The surface this antibody Fv covers at the outset is a patchwork of helix, loop and strand, where greasy side chains lie beside charged ones and a stretch of backbone is open to hydrogen bonding. It belongs to the acetoin transport repressor, a GntR-family protein from Lactiplantibacillus.

Target sequence: MPFATNGAPYYEQLVMQIKQQIVQEVLRPGDQLPSIRAMASEMHLNPNTVSKAYQILEHQRAVYTVKGRGTFVSESSQIATDSNAVDDLQTRLQSLLTEAQFLGISAQQVQAWVTTAYQKGESRDEYPS

Starting antibody: VH: QVQLVQSGAEVKKPGASVKVSCKASGYTFTDYYIHWVRQAPGQGLEWMGYIYANSGYTKYAQNFQDRVTMTRDTSISTAYMELSRLRSDDTAVYYCARADIDVLKLGIMDYWGQGTTVTVSS VL: DIVMSQSPSSLSASVGDRVTITCKSSQSTSFLFGRHQLLAWYQQKPGKSPKLLIYWASNRESGVPDRFSGSGSGTDFTLTISSLQPEDFATYYCQQLQKEFTFGQGTKLEIK

Structure prediction before any mutation:
Amino acid sequence: MPFATNGAPYYEQLVMQIKQQIVQEVLRPGDQLPSIRAMASEMHLNPNTVSKAYQILEHQRAVYTVKGRGTFVSESSQIATDSNAVDDLQTRLQSLLTEAQFLGISAQQVQAWVTTAYQKGESRDEYPS
Amino acid sequence: QVQLVQSGAEVKKPGASVKVSCKASGYTFTDYYIHWVRQAPGQGLEWMGYIYANSGYTKYAQNFQDRVTMTRDTSISTAYMELSRLRSDDTAVYYCARADIDVLKLGIMDYWGQGTTVTVSS
Amino acid sequence: DIVMSQSPSSLSASVGDRVTITCKSSQSTSFLFGRHQLLAWYQQKPGKSPKLLIYWASNRESGVPDRFSGSGSGTDFTLTISSLQPEDFATYYCQQLQKEFTFGQGTKLEIK
């Protein structure tokens, strides 16, 4: 099981994995996710954990649910543009960059990290290994 | 049962465009992607892109992005692939293939059209 | 781009032989934390459309004879024909199913 047992809650890890798979274009707009029970069985998770992950993804408009049909990956044009979410993300990033400077990490090193992260989303899918 | 029937062979000059059709039958067209794959003479298979029949959402391979357009008409269960600014190295057999939207069948091209030969010569 | 490399490029074998074809991906083909392998195998006879044999690395498509089997995970995959028949003369392609759906270059199987 690839979930970190001493890290973030399993529902957060599942949310991030699904987002990474969308960014890396493994999951494509219109794809139908497994039912909560099927995903729970596949991942050996409590169904409540999967349900919470799917609710978070739907709130963020990464996926949408059609009653009686299931849960589907959203088109990129349907992803919510929430200025508060973008502002919060920027604030958290600024905090991480302050920590990086404290640790003596140069702007050039941070830029290399950014380039690598966006290249994985664009050209190389080594995830999850 | 499931069938994908493609339009007939085309002969084109460099710089022209070609539009190949793929008519689906025997299944619910709007529950599937249609992929387009080509094969130059004596060569392997090359993926060109897909269209989701329900929404019309498309994704194109990088080397075709600026020349290919994929569309569909759900009223007649037909997908189309148009390739513009043809070159002699676009001479190939062009196939359509369906793939289920179910993530537990993700990307599987289970039924293929018969192929459409496009010849580009000066 | 994910590069798919098949080996061998061509192969001659006799009826009844066991044949193994390999496919290597430049990146992992895993989905759902490695629970599924996003790899398929196709058979193509001369002048014909490709035919799906194996999906998810090891799942045989309906109607495919049980002499065809697939295995592997991560980046290394194999297609095995346990007892070669005359009708198995064809070119075989692997395909990754995760990004841009790229195919291997093909393995031509000739029956002696």

Numbering runs sequentially along each chain shown. Every structure and effect on binding here is a computed guess, presumably reasonable but not measured. Each variant is made from the running best and compared with it.

Should you expect heavy-chain Tyr52Leu and Asp102Asn to boost binding? Yes, a boost is predicted. In CDR-H2, leucine rests against target Gly30 as tyrosine does, so that contact seems not to need a ring. In CDR-H3, asparagine removes a negative charge and, like aspartate, only grazes target Gln32. Heavy-chain Tyr33 loses a hydrogen bond to the backbone of target Asp31, so the contacts do not explain the gain. Both replacements enter the running best.

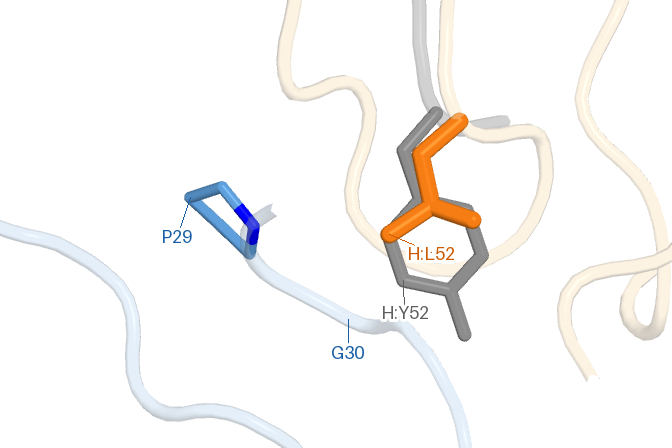
Heavy-chain Tyr52Leu, with the old side chain gray, the new one orange, and target Pro29 and Gly30 blue. In every panel, a dashed line is a polar contact in that particular model; the text follows the consensus of the predictions, so the two can differ.

Is binding worse or better with heavy-chain Asn54Gly and light-chain Ser30Glu? Neither; it is predicted to be about the same. Glycine gives up a faint CDR-H2 contact with target Arg69, while the CDR-L1 position has no lasting contact as serine or glutamate. Both sites appear peripheral, and neither replacement is kept.

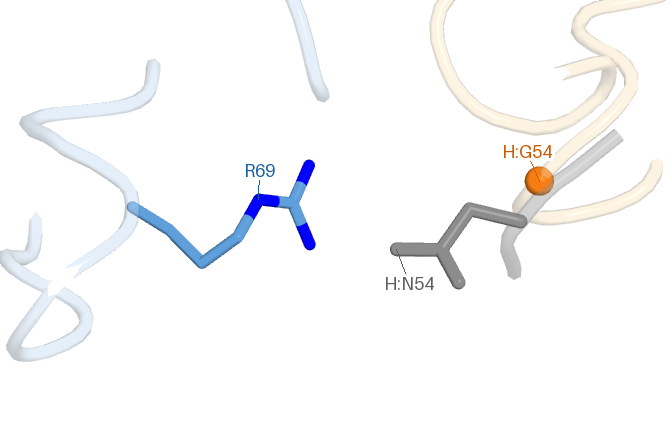
Heavy-chain Asn54Gly with target Arg69.

If heavy-chain Ser55Ile and Ile101Val are made, does binding suffer? Yes, predicted binding suffers greatly. In the running best, heavy-chain Ser55 brushes target Glu75, while heavy-chain Ile101 forms a backbone hydrogen bond with target Gln32 and nestles against target Gln32 and Phe72. The variant cannot be placed reliably, so its contacts are unknown. The shorter valine may pack less well, or a greasy isoleucine may sit poorly near glutamate. Both are dropped.

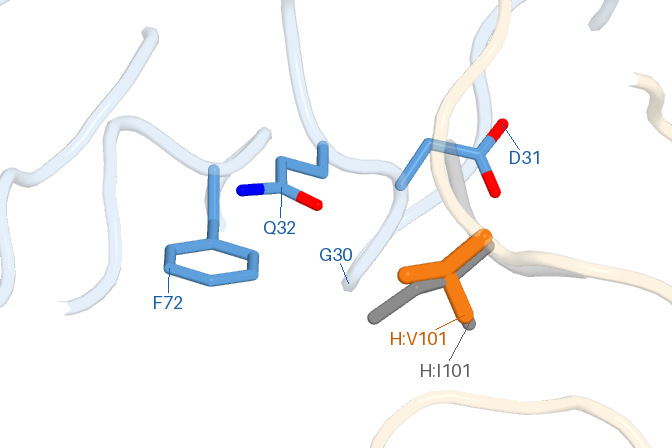
Heavy-chain Ile101Val with target Gly30, Asp31, Gln32 and Phe72.

What would you expect heavy-chain Ile101Gln and Asn102Asp to do to binding strength, if anything? Probably nothing much, according to the prediction. Glutamine keeps the backbone pairing with target Gln32 and trades isoleucine's packing for a hydrogen bond to the backbone of target Gly30, which may compensate. The restored aspartate still just skims target Gln32, and light-chain Leu32 loses contact with target Met39. The running best stands.

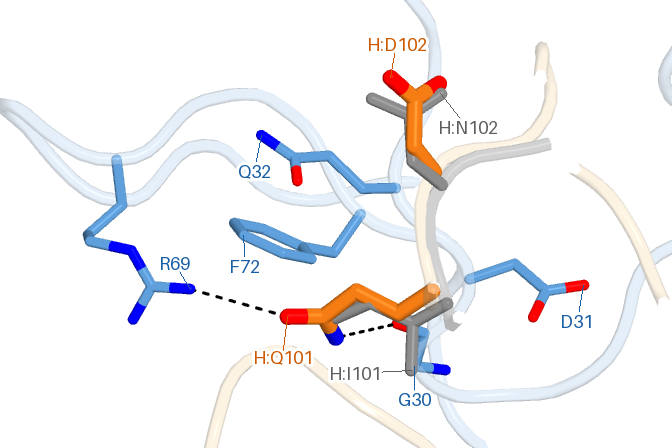
Heavy-chain Ile101Gln and Asn102Asp with target Gly30, Asp31, Gln32, Arg69 and Phe72.

With heavy-chain Ile101Thr and light-chain Lys99Arg, does the binder become less sticky? Yes, it is predicted to be far less sticky. Threonine puts a smaller, more polar group where isoleucine meets target Gln32 and Phe72. Arginine keeps the charge of a CDR-L3 lysine that hardly reaches target Ser123. No trustworthy bound arrangement emerges, and polarity alone is a poor explanation, since glutamine appears tolerated at heavy-chain 101. Neither replacement goes forward.

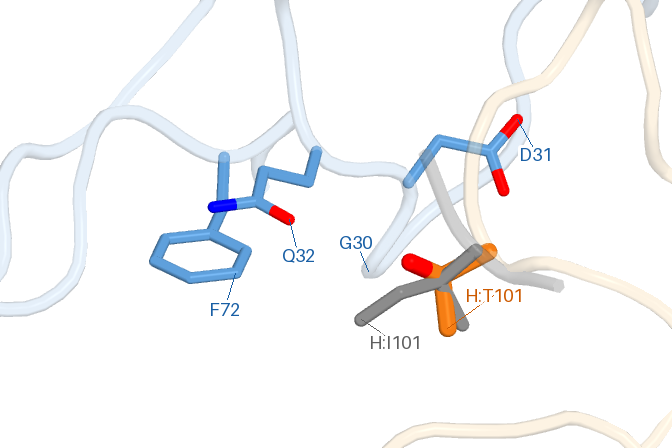
Heavy-chain Ile101Thr laid onto the earlier design's pose, with target Gly30, Asp31, Gln32 and Phe72.

Do heavy-chain Asn102His and light-chain Lys99Val improve complementarity at the interface? No, computed binding worsens sharply. The old residues make only glancing contact, with target Gln32 and Ser123 respectively, and the variant's placement is uncertain. Histidine adds a ring and valine removes a charge, but such light contacts do not account for so large a drop. The pair is set aside.

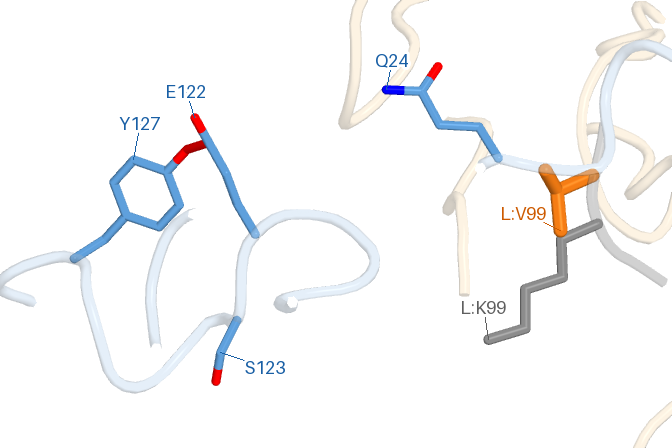
Light-chain Lys99Val with target Gln24, Glu122, Ser123 and Tyr127.

Should you expect a boost from heavy-chain Tyr33Leu and Tyr57Gln? No, expect a steep decline. Heavy-chain Tyr33, in CDR-H1, lies against target Asp31 and hydrogen-bonds to it, which a leucine side chain cannot do. Heavy-chain Tyr57, in CDR-H2, leans on target Pro29, and aromatic rings generally suit proline. Losing either ring could matter, but there is no dependable model of the variant to show which. Both tyrosines stay.

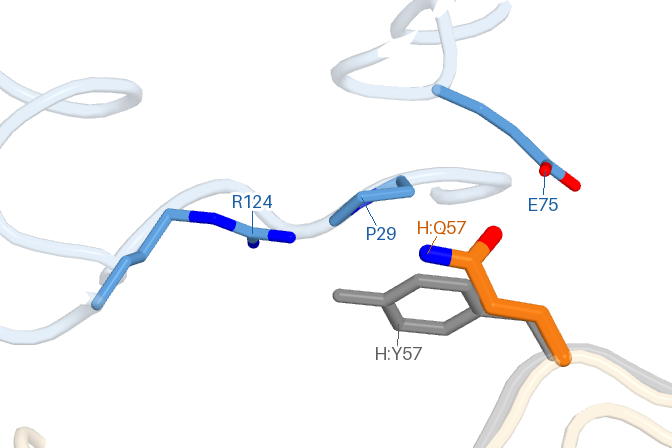
Heavy-chain Tyr57Gln laid onto the earlier design's pose, with target Pro29, Glu75 and Arg124.

Is binding worse or better with heavy-chain Ile101Pro and light-chain Leu38Asn? Much worse, in the prediction. Proline lacks an amide hydrogen and constrains the backbone, so it may disrupt the pairing of CDR-H3 with target Gln32. Asparagine makes a CDR-L1 site polar at the fringe of target Val26. With no settled structure for the complex, either cause is conjecture, and the variant is discarded.

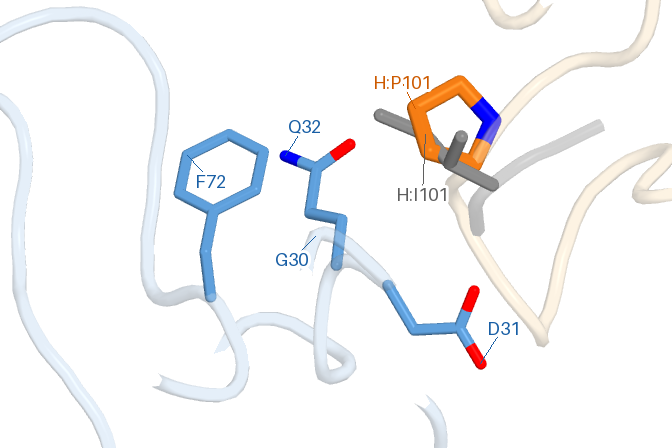
Heavy-chain Ile101Pro with target Gly30, Asp31, Gln32 and Phe72.

If light-chain Leu97Glu and Phe101Pro are made, does binding suffer? Yes, it is expected to suffer badly. Both sit in CDR-L3 by target Arg28, which the leucine grazes and the phenylalanine presses against. Glutamate could in principle pair with arginine, but the variant yields no credible docked structure to support that. Proline removes the aromatic face and may distort the loop. The running best is unchanged.

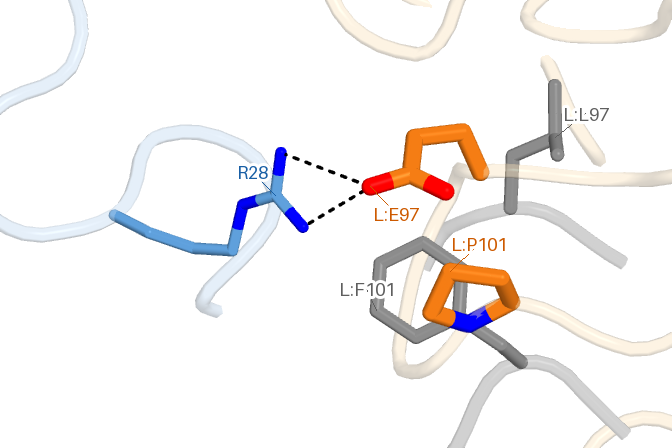
Light-chain Leu97Glu and Phe101Pro with target Arg28.

What would you expect heavy-chain Asn102Gln and light-chain His36Asp to do to binding? Probably weaken it greatly, the prediction says. Light-chain His36, in CDR-L1, hydrogen-bonds to target Glu42, so aspartate would set one negative charge against another. Repulsion is plausible, though the new contacts are unresolved and the longer heavy-chain amide near target Gln32 may contribute. Neither replacement is kept.

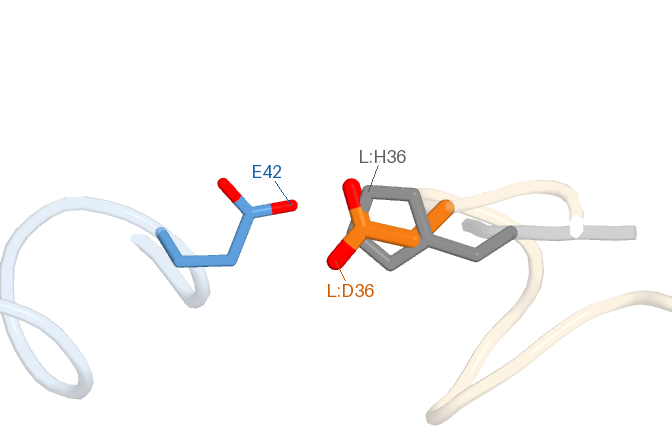
Light-chain His36Asp with target Glu42.

With light-chain Leu32Phe and Phe33Met, does the binder become less sticky? Yes, it is modelled as less sticky. These CDR-L1 neighbours cover a largely hydrophobic patch. The new phenylalanine keeps leucine's contacts with target Met39 and Met43, while the new methionine holds target Pro2, Phe3 and Gln17 but loses target Met43. That loss or the added bulk next door may be responsible, and the variant is dropped.

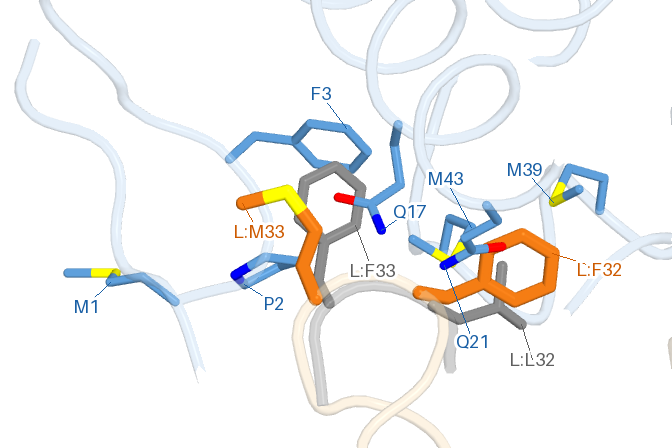
Light-chain Leu32Phe and Phe33Met with target residues including Pro2, Phe3, Gln17, Met39 and Met43.

Do heavy-chain Tyr57Phe and light-chain Leu38Ala improve complementarity? No, predicted binding worsens. Phenylalanine still meets target Pro29, but alanine loses leucine's slight touch on target Val26, and the antibody shifts. Light-chain Phe33 picks up target Gln21 and Met39 as light-chain Phe31 and Leu32 respectively release them, and heavy-chain Tyr33 stops packing against target Asp31. The leucine may help support CDR-L1, though the missing hydroxyl cannot be ruled out. Neither replacement is kept.

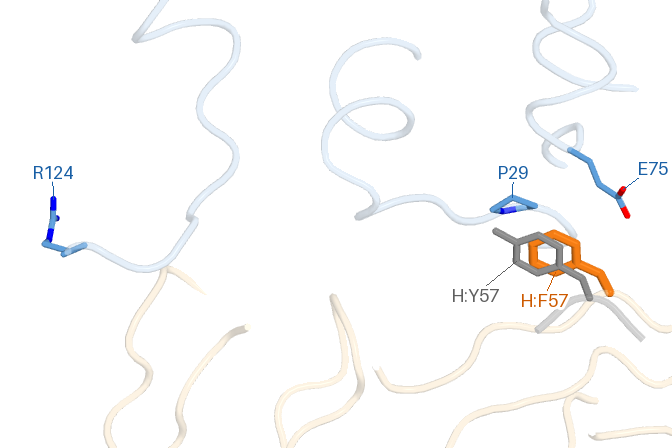
Heavy-chain Tyr57Phe with target Pro29, Glu75 and Arg124.

Should you expect light-chain Phe33Met and Leu38Ile to boost binding? Yes, a boost is predicted. Methionine retains target Phe3, Gln17 and Met43 while giving up Pro2, and isoleucine skims target Val26 as leucine does. Heavy-chain Tyr57 and Ile101 lose contact with target Pro29 and Phe72 respectively, so the contacts offer no clear reason for the gain. The same methionine fares worse alongside light-chain Leu32Phe, which suggests its companions matter. Both replacements join the running best.

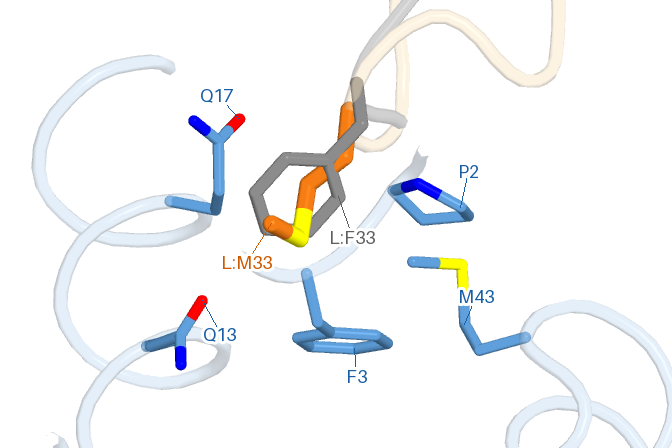
Light-chain Phe33Met with target Pro2, Phe3, Gln13, Gln17 and Met43.

Is binding worse or better with heavy-chain Ala99Glu and light-chain Glu100Tyr? Better, as computed. Neither old residue has a steady partner on the target. Now the CDR-H3 glutamate forms a salt bridge with target Arg28, and the CDR-L3 tyrosine lies against target Tyr127 near the C-terminus. Together, the charge pairing and aromatic packing plausibly outweigh a lost hydrogen bond from light-chain Arg35 to the backbone of target Glu42. Both replacements are carried forward.

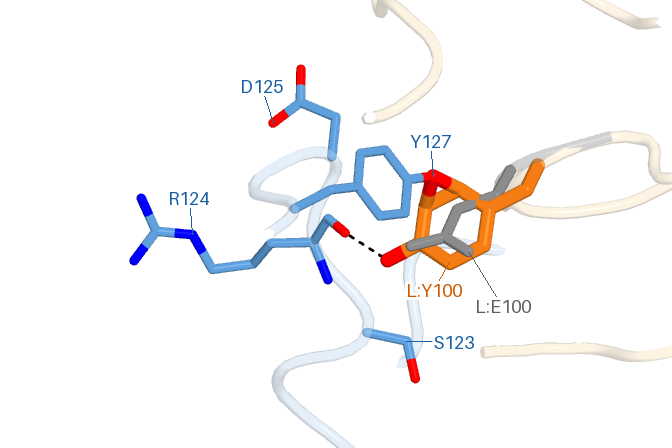
Light-chain Glu100Tyr with target Ser123, Arg124, Asp125 and Tyr127.

This variant is the overall best, with a confidently modelled interface and far better predicted binding than the start. It carries heavy-chain Tyr52Leu, Ala99Glu and Asp102Asn, and light-chain Phe33Met, Leu38Ile and Glu100Tyr.

Final antibody: VH: QVQLVQSGAEVKKPGASVKVSCKASGYTFTDYYIHWVRQAPGQGLEWMGYILANSGYTKYAQNFQDRVTMTRDTSISTAYMELSRLRSDDTAVYYCAREDINVLKLGIMDYWGQGTTVTVSS VL: DIVMSQSPSSLSASVGDRVTITCKSSQSTSFLMGRHQILAWYQQKPGKSPKLLIYWASNRESGVPDRFSGSGSGTDFTLTISSLQPEDFATYYCQQLQKYFTFGQGTKLEIK

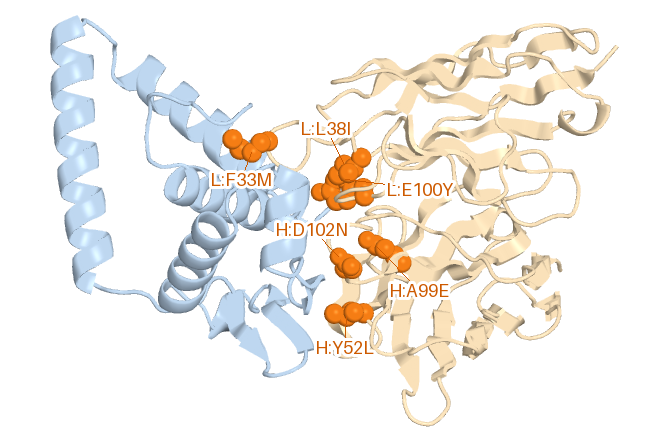
The whole final complex, with the target pale blue, the binder pale orange, and side chains that differ from the start as orange spheres.

The predictions favor surrounding target Arg28 with an acid and aromatic rings, here heavy-chain Glu99, Tyr33 and Tyr50. Heavy-chain Tyr33 also hydrogen-bonds to target Asp31, heavy-chain Tyr57 again meets target Pro29, and heavy-chain Lys59 pairs with target Glu25. Heavy-chain 101 and 103 need backbones able to bond with target Gln32, with heavy-chain Val103 and Leu104 supplying nonpolar cover around target Pro34.

On the light chain, they favor hydrophobic residues at 31 to 33 for target Phe3, Val26, Leu27, Met39 and Met43, a hydrogen-bond donor at 36 for target Glu42, a sizeable aliphatic residue at 38, and a ring at 100 for target Tyr127.

Because replacements come in pairs, warnings about single positions are inferences. Still, the predictions argue against acid facing target Glu42, proline at position 101 of either chain, valine or threonine at heavy-chain 101, a small or polar residue at light-chain 38, and stripping the rings from heavy-chain 33 and 57.